# Side-chain replacements in an antibody Fv against an EthD family reductase

The target, an EthD family reductase from Sphingomonas: MTTLVVTYPVKDGATFDVRYYVARHIPLAREKWTQYGLTSARALIPEGPGAAYFAIAILDFTDAAAADRAIESPEAAEVIGDVANFTDQPAVVTRCAER

The starting Fv, numbered sequentially along each chain: VH: QVQLQQSGAELVKPGASVKLSCKASGYTFTGHFTYWVKQRPGQGLEWIGEINLVTGETNFNEKFKSKATLTVDKSSSTAYMQLSSLTSEDSAVYYCTRGVGFKYWGQGTLVTVSA VL: DIQMTQSPASLSVSVGETVTITCRASENVFYEVAWYQQKQGKSPQLLVYAAYYRVDGVPSRFSGSGSGTQYSLKINSLQSEDFGSYYCQHNFVLPPTFGGGTKLEIK

Predicted starting complex, target first:
């Protein structure tokens, strides 16, 4: 199992639409990437002041090759292009393994 | 810097329609949505709805769903709102906004519905 | 729809005083609250979003706080340019809704 942790760090002047992210973006990622082995997509919205991130997504894939196919897929353009609908900041993607 | 220029004031008769415009200019990317907000004199603010300038997708406050029609002209970066079957309750200032969190606001368009 | 109940409706204060404006949401809005200033004859301007984050260029005397259903905007050491109306707004679910506003008058 390979996990992509997608973060949106808090930055002065940056904004983030949590409503759109949760209701539209995460479902879009499921719709487009389940065929490439995405098994779980979870949005984690930090609570309280002083959080380091606007949002965190946990995307679980069957394996590393599955995650690569999803990122390199024709459908990736829709998922990545949708970022402009909820934030003015780039996503930070970190590939992780559970220990 | 983003500038939102709205169309000029409107004086219209009950039962008529009016079409308001909101043109964005400037270099700053503000997302794809234009939002519309109503403010009656001495009263608060009401969200009318939103439109995606790239796809044309809309969402409405149910209160305004039969009152307002939102469209876009992608080539000019201009959003439009048509208000139909006007009554005195529609007399208000109408704002367009852009940017996540309703960050950038137009100057407002006054609509006066007078018998 | 989620209702935002804003208080006080009006407030008369002197320059240099500290002001707190509150909003109560009818249900949890998970920090998705914005605060706007509207000077007479002008459009609203965003001060704070996500309950807590000041927009660039907003003086540090403005601060947002709160959680759950209770949120506040605080203005420390009030300046003459701060008079006008203030509105809270949630953006947790559709439709986003606004509080009734607070008119801040300078003595």
């Amino acid at each position: 199992m390979t996990t992509l942790v997608v973060t949106y760090p808090v930055k002065d002047g940056a904004t983030f639409d949590v409503r759109y992210y949760v209701a539209r973006h995460i479902p879009l990622a499921r719709e487009k990437w389940t065929q490439y082995g995405l098994t779980s997509a979870r949005a984690l919205i930090p609570e309280g002041p002083g959080a380091a991130y606007f949002a965190i997504a946990i995307l679980d894939f069957t394996d590393a090759a599955a995650a690569d196919r999803a990122i390199e897929s024709p459908e990736a353009a829709e998922v990545i292009g949708d970022v402009a609908n909820f934030t003015d900041q780039p996503a930070v993607v970190t590939r992780c393994a559970e220990r | 810097q983003v500038q939102l220029q709205q169309s000029g004031a409107e004086l219209v008769k009950p039962g008529a329609s009016v079409k308001l415009s909101c043109k964005a200019s400037g270099y700053t990317f503000t997302g794809h949505f234009t939002y519309w907000v109503k403010q009656r004199p001495g009263q608060g603010l009401e969200w009318i709805g939103e439109i995606n300038l790239v796809t044309g997708e809309t969402n409405f406050n149910e209160k305004f769903k039969s009152k307002a029609t939102l469209t876009v002209d992608k080539s000019s970066s201009t959003a439009y709102m048509q208000l139909s079957s006007l009554t005195s309750e529609d007399s208000a200032v109408y704002y367009c906004t852009r940017g996540v969190g309703f960050k950038y606001w137009g100057q407002g368009t006054l609509v006066t519905v007078s018998a | 729809d989620i209702q935002m109940t804003q208080s006080p409706a009006s407030l008369s204060v002197s320059v240099g005083e500290t002001v707190t404006i509150t909003c109560r949401a009818s249900e949890n809005v998970f920090y998705e609250v914005a605060w706007y200033q509207q000077k007479q004859g002008k459009s609203p301007q965003l001060l704070v979003y996500a309950a807590y984050y000041r927009v660039d260029g907003v003086p540090s005397r403005f601060s947002g706080s709160g959680s759950g259903t209770q949120y506040s905007l605080k203005i420390n050491s009030l300046q003459s340019e701060d008079f006008g109306s203030y509105y809270c707004q949630h953006n947790f679910v559709l439709p986003p809704t606004f509080g009734g506003g607070t008119k801040l008058e300078i003595k």

All structures and changes in binding were predicted by computation, and none was confirmed by measurement.

## Light-chain Tyr52 to Asn and Phe92 to Ile

Light-chain Tyr52, in CDR-L2, rested on target Pro49, while Phe92, in CDR-L3, grazed target Arg19. Grafting both replacements onto the starting design loosened its predicted grip, so the start remained the working design. The candidate could not be placed reliably on the target. Aromatic rings stack well on proline, so losing the tyrosine may have contributed.

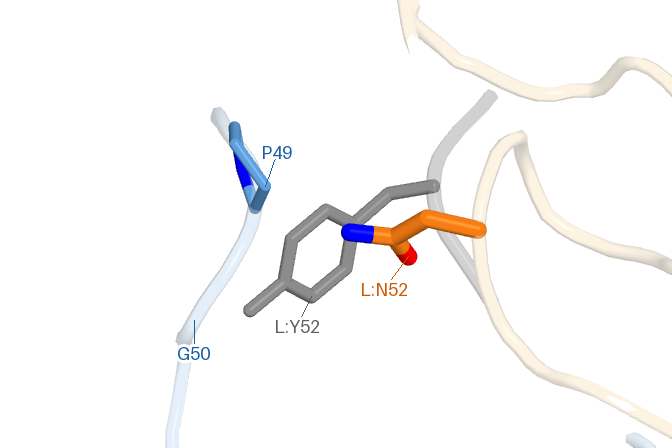
Light-chain Tyr52 to Asn near target Pro49 and Gly50, with the old side chain gray, the new one orange and target residues blue. In every panel, a dashed line is a polar contact in that particular model; a bond that most other predictions lack is treated as absent in the text.

## Light-chain Tyr31 to Arg and Tyr52 to Ser

These light-chain tyrosines lay along one target loop, Tyr31 of CDR-L1 against Glu47 and Gly48, and Tyr52 against Pro49. The computed verdict was detrimental, and the pair was dropped. No dependable structure emerged. Arginine might have paired with target Glu47, but this loop may be better served by broad, flat rings.

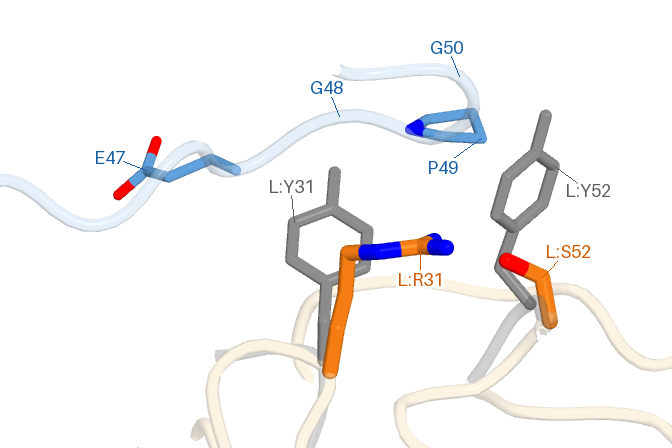
Light-chain Tyr31 to Arg and Tyr52 to Ser beside target Glu47 through Gly50.

## Heavy-chain Gly31 to Ser and Tyr35 to Trp

In CDR-H1, heavy-chain Gly31 brushed target Ala84, and Tyr35 brushed target Asp17. Modelling the replacements suggested poorer binding, and the working design stood. The candidate's position was uncertain, leaving no contacts to interpret. Tryptophan's larger ring may have been hard to accommodate.

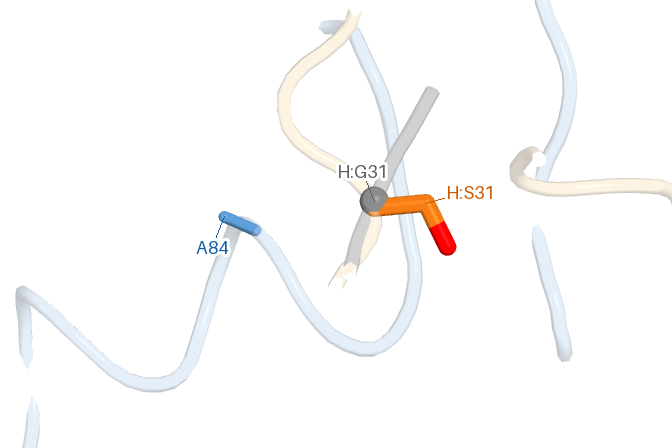
Heavy-chain Gly31 to Ser next to target Ala84.

## Light-chain Asn91 to Val and Val93 to Leu

In CDR-L3, light-chain Asn91 hydrogen-bonded to target Arg19, which Val93 only just reached. Applied together, the replacements yielded a looser predicted binder and were discarded. There was no trustworthy model of the complex, but valine's side chain cannot form hydrogen bonds, so target Arg19 plausibly lost a polar partner.

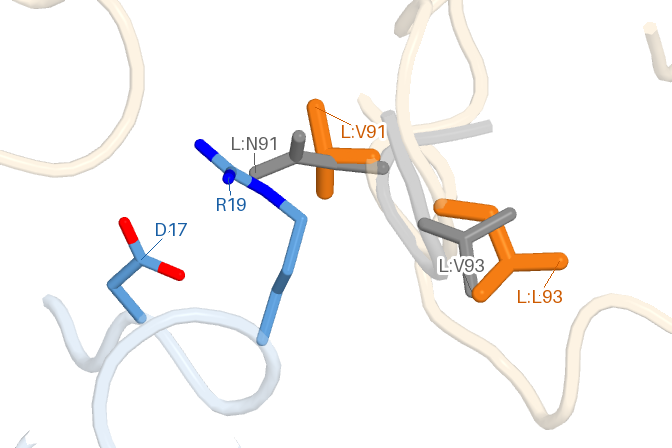
Light-chain Asn91 to Val and Val93 to Leu with target Asp17 and Arg19.

## Heavy-chain Gly31 to Ser and light-chain Tyr53 to Arg

Heavy-chain Gly31 lay at the edge of target Ala84, and light-chain Tyr53, in CDR-L2, skimmed target Val10, Ala51 and Phe54. This candidate was expected to bind more avidly, and it became the working design.

Light-chain Arg53 settled against target Val10 and Phe54, as arginine's long, flat-tipped side chain can. In the heavy chain, Ser31 stayed marginal, the His32 backbone gained a hydrogen bond to target Asn85, and Glu50 lost its salt bridge to target Arg19. The new packing or the new bond may have helped, but neither replacement was tested alone.

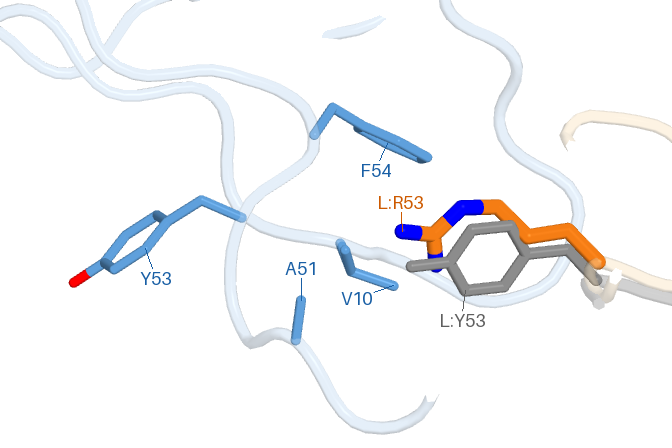
Light-chain Tyr53 to Arg among target Val10, Ala51, Tyr53 and Phe54.

## Light-chain Arg53 to Phe and Phe92 to Asn

Light-chain Arg53 leaned on target Val10 and Phe54, while Phe92 lightly met target Arg19. Grafting in this pair weakened the predicted grip, and it was not kept. The binding geometry was unresolved. Both candidates lacking light-chain Phe92 had now fared worse, hinting that its ring supports CDR-L3, although each carried a second replacement.

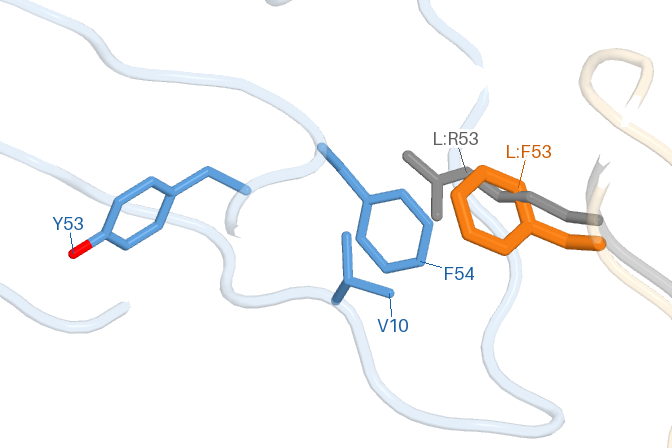
Light-chain Arg53 to Phe beside target Val10, Tyr53 and Phe54.

## Heavy-chain Lys103 to Asn and light-chain Asn91 to Glu

Heavy-chain Lys103, in CDR-H3, grazed target Gly13 and Thr15, and light-chain Asn91 hydrogen-bonded to target Arg19. The computed verdict was strongly detrimental, so both original residues stayed. No reliable arrangement was found. Glutamate can pair with arginine, but target Asp17 was also close and may have repelled it, especially with a positive charge removed from the heavy chain.

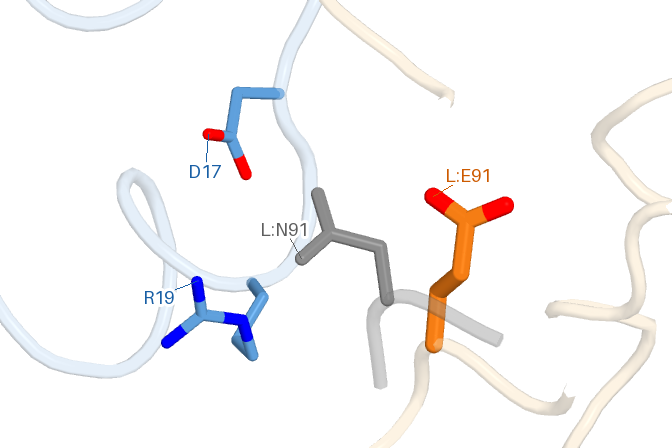
Light-chain Asn91 to Glu near target Asp17 and Arg19.

## Heavy-chain Phe33 to Tyr and light-chain Arg54 to Lys

Heavy-chain Phe33, in CDR-H1, pressed against target Tyr20 and Asn85, whereas light-chain Arg54, in CDR-L2, had no lasting target contact. Modelling suggested better binding, and both replacements were carried forward.

Heavy-chain Tyr33 kept the same partners, light-chain Lys54 stayed off the target, and heavy-chain Glu57 lost its salt bridge to target Arg24. These contacts did not explain the gain, though tyrosine preserves the ring and adds a hydroxyl that may suit these polar surroundings.

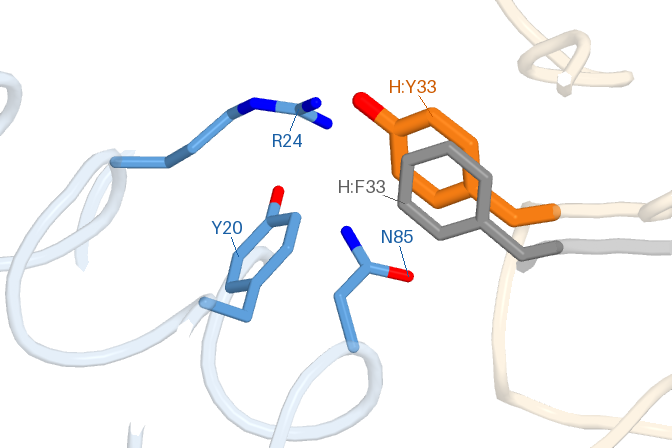
Heavy-chain Phe33 to Tyr with target Tyr20, Arg24 and Asn85.

## Light-chain Arg53 to Tyr and Val93 to Asn

Light-chain Arg53 lay against target Val10 and Phe54, and Val93 brushed target Arg19. The replacements yielded a predicted binder roughly equivalent to the working design, which was retained.

The restored tyrosine covered the same two target residues, and light-chain Asn93 remained peripheral. This nonpolar patch apparently accepted either arginine or tyrosine, a reason not to credit the earlier gain to arginine alone.

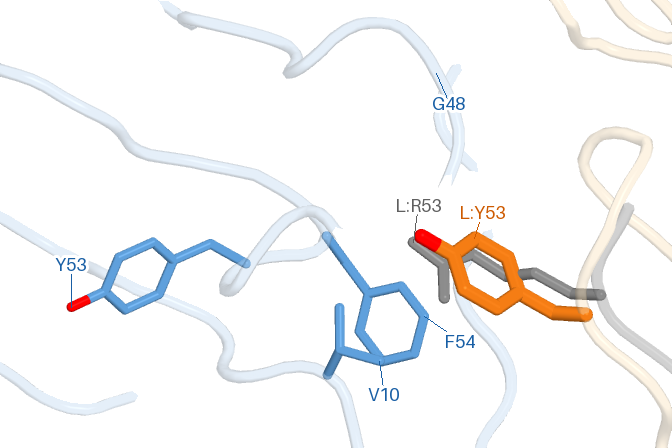
Light-chain Arg53 to Tyr near target Val10, Gly48, Tyr53 and Phe54.

## Heavy-chain Gly101 to Gln and light-chain Asn91 to Gly

Heavy-chain Gly101, in CDR-H3, just reached target Asp17. Light-chain Asn91 by now hydrogen-bonded to target Asp17 and Arg19 and also rested on the latter. This candidate was expected to bind far less avidly and was set aside. It had no well-defined bound structure. Glycine removed the amide that served both charged residues, a likely cost, though the glutamine may also have fitted poorly.

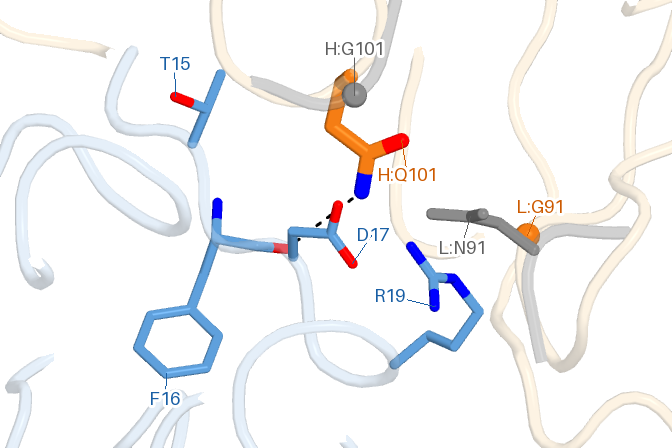
Light-chain Asn91 to Gly and heavy-chain Gly101 to Gln with target Thr15, Phe16, Asp17 and Arg19.

## Heavy-chain Gly101 to Asn

Heavy-chain Gly101, with its glancing contact to target Asp17, was replaced alone. Grafting in asparagine improved the predicted grip, and it joined the working design.

Heavy-chain Asn101 hydrogen-bonded to the backbone of target Phe16. Here the gain belonged to one replacement. Loops often leave backbone groups unpaired, and a short amide probably had the reach to meet one without crowding.

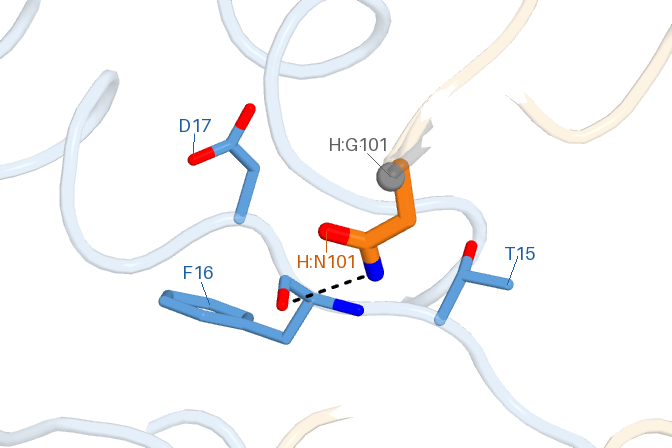
Heavy-chain Gly101 to Asn alongside target Thr15, Phe16 and Asp17.

## Heavy-chain Ser31 to Tyr and light-chain Asn91 to Tyr

Heavy-chain Ser31 skimmed target Ala84 and Asn85, while light-chain Asn91 hydrogen-bonded to target Asp17 and Arg19. The computed verdict was severely detrimental, and neither tyrosine was adopted. The complex was too uncertain to read, but a bulky ring probably could not reproduce the asparagine's bonds. Valine, glutamate, glycine and tyrosine at light-chain position 91 had all accompanied losses, though always with another replacement.

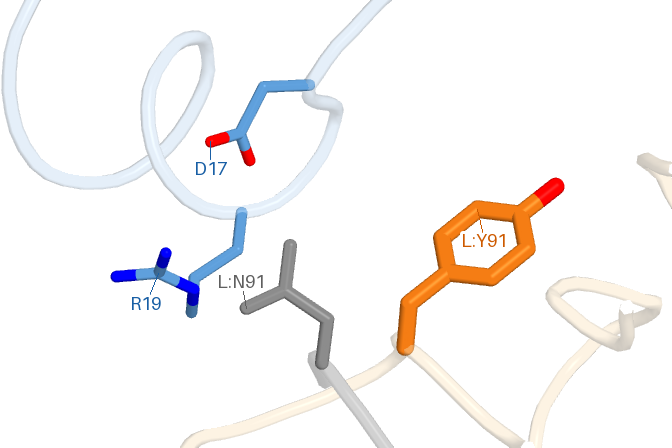
Light-chain Asn91 to Tyr beside target Asp17 and Arg19.

## Heavy-chain Thr30 to Tyr and Tyr33 to His

In CDR-H1, heavy-chain Thr30 grazed target Ala84, and Tyr33 sat against target Tyr20 and Asn85. The replacements yielded a much looser predicted binder and were dropped.

Heavy-chain Tyr30 reached target Asp88, and His33 kept its predecessor's partners. Heavy-chain Ser31 gained a backbone-to-backbone hydrogen bond with target Ala84, while Glu50 and Glu57 regained salt bridges to target Arg19 and Arg24. However, heavy-chain Asn101 lost its bond to target Phe16, heavy-chain Val100 left target Thr87, and light-chain Asp56 left target Gly13. The Fv may have shifted, giving up loop contacts worth more than the salt bridges.

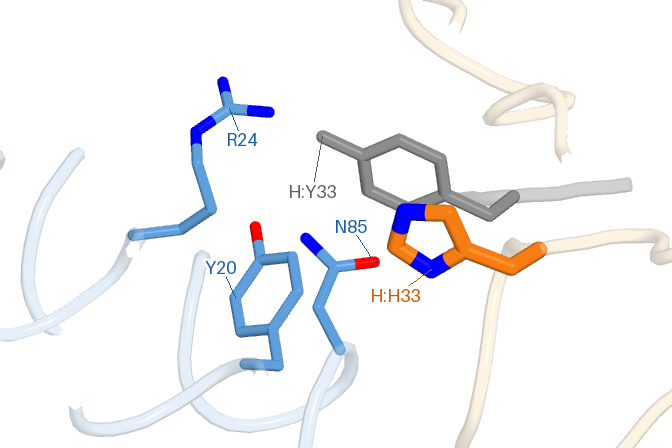
Heavy-chain Tyr33 to His with target Tyr20, Arg24 and Asn85.

## Light-chain Val55 to Ile and Pro96 to Val

Neither light-chain Val55, in CDR-L2, nor Pro96, in CDR-L3, touched the target consistently. The candidate was expected to bind more avidly and became the working design.

Light-chain Val96 now lay against target Arg19, while Ile55 still made no steady contact. Heavy-chain Asn101 also gained packing against target Asp17. Valine may have supported the arginine's hydrocarbon stem, although an indirect effect of the isoleucine could not be excluded.

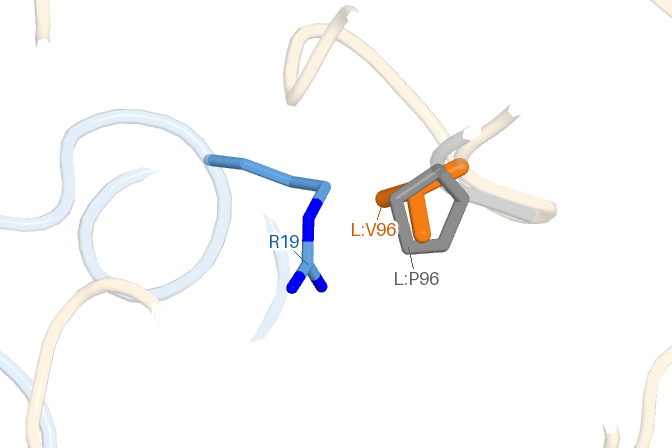
Light-chain Pro96 to Val next to target Arg19.

## Heavy-chain Thr30 to Lys and Val100 to Pro

Heavy-chain Thr30 brushed target Ala84, while Val100, in CDR-H3, spanned target Thr15, Phe16, Asp17, Phe86 and Thr87. Modelling suggested better binding, and both replacements were kept.

Heavy-chain Lys30 stayed peripheral, and Pro100 nestled against target Asn85, Phe86 and Thr87. Neighbours took over the other target loop: heavy-chain Asn101 added hydrogen bonds with target Asp17 involving each residue's backbone, and heavy-chain Lys103 rested on target Thr15. Proline restricts the backbone and may have held CDR-H3 in a favorable shape, but its effect was not isolated.

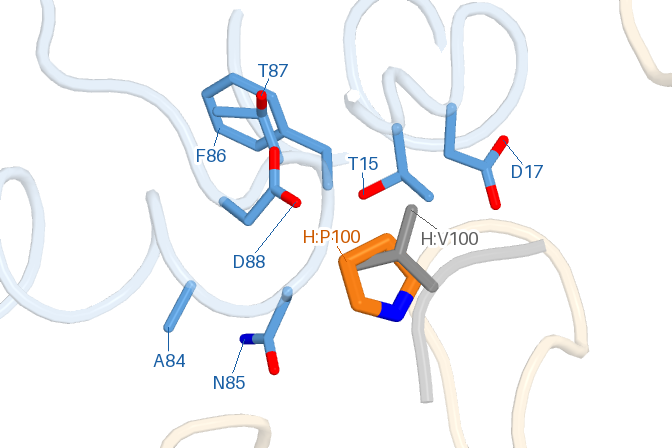
Heavy-chain Val100 to Pro with target Thr15, Asp17 and Ala84 through Asp88.

## The final design and what the predictions favor

The last candidate was the best overall, predicted to bind far better than the start. It carried heavy-chain Thr30 to Lys, Gly31 to Ser, Phe33 to Tyr, Val100 to Pro and Gly101 to Asn, with light-chain Tyr53 to Arg, Arg54 to Lys, Val55 to Ile and Pro96 to Val.

Its sequence: VH: QVQLQQSGAELVKPGASVKLSCKASGYTFKSHYTYWVKQRPGQGLEWIGEINLVTGETNFNEKFKSKATLTVDKSSSTAYMQLSSLTSEDSAVYYCTRGPNFKYWGQGTLVTVSA VL: DIQMTQSPASLSVSVGETVTITCRASENVFYEVAWYQQKQGKSPQLLVYAAYRKIDGVPSRFSGSGSGTQYSLKINSLQSEDFGSYYCQHNFVLPVTFGGGTKLEIK

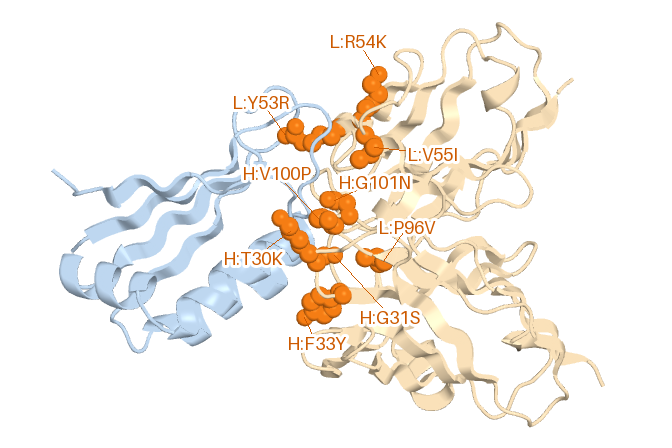
The whole final complex, with the target pale blue, the binder pale orange and side chains that differ from the start as orange spheres.

The final interface was modelled with confidence. Around target Phe16 to Arg19, the predictions favored short amides: heavy-chain Asn101 for the target's backbone, and light-chain Asn91 for target Asp17 and Arg19. Nonpolar light-chain Leu94 and Val96 lay against that arginine, and light-chain Tyr49 hydrogen-bonded to the backbone of target Ala14 and Phe16.

Elsewhere, the favored designs relied largely on rings. Heavy-chain His32 and Pro100 covered target Asn85 to Thr87. Heavy-chain Tyr33 met target Tyr20 and Asn85 and hydrogen-bonded to target Arg24, now the salt-bridge partner of heavy-chain Glu50. Light-chain Tyr31 and Tyr52 lined target Glu47 to Pro49, while either arginine or tyrosine at light-chain position 53 suited target Phe54.

With the caution that these replacements came in pairs, the predictions argued most consistently against replacing light-chain Asn91. They also disfavored removing the rings at light-chain positions 31, 52 and 92, adding bulkier aromatics at heavy-chain positions 30, 31 and 35, putting histidine at heavy-chain position 33, and trading loop contacts for salt bridges.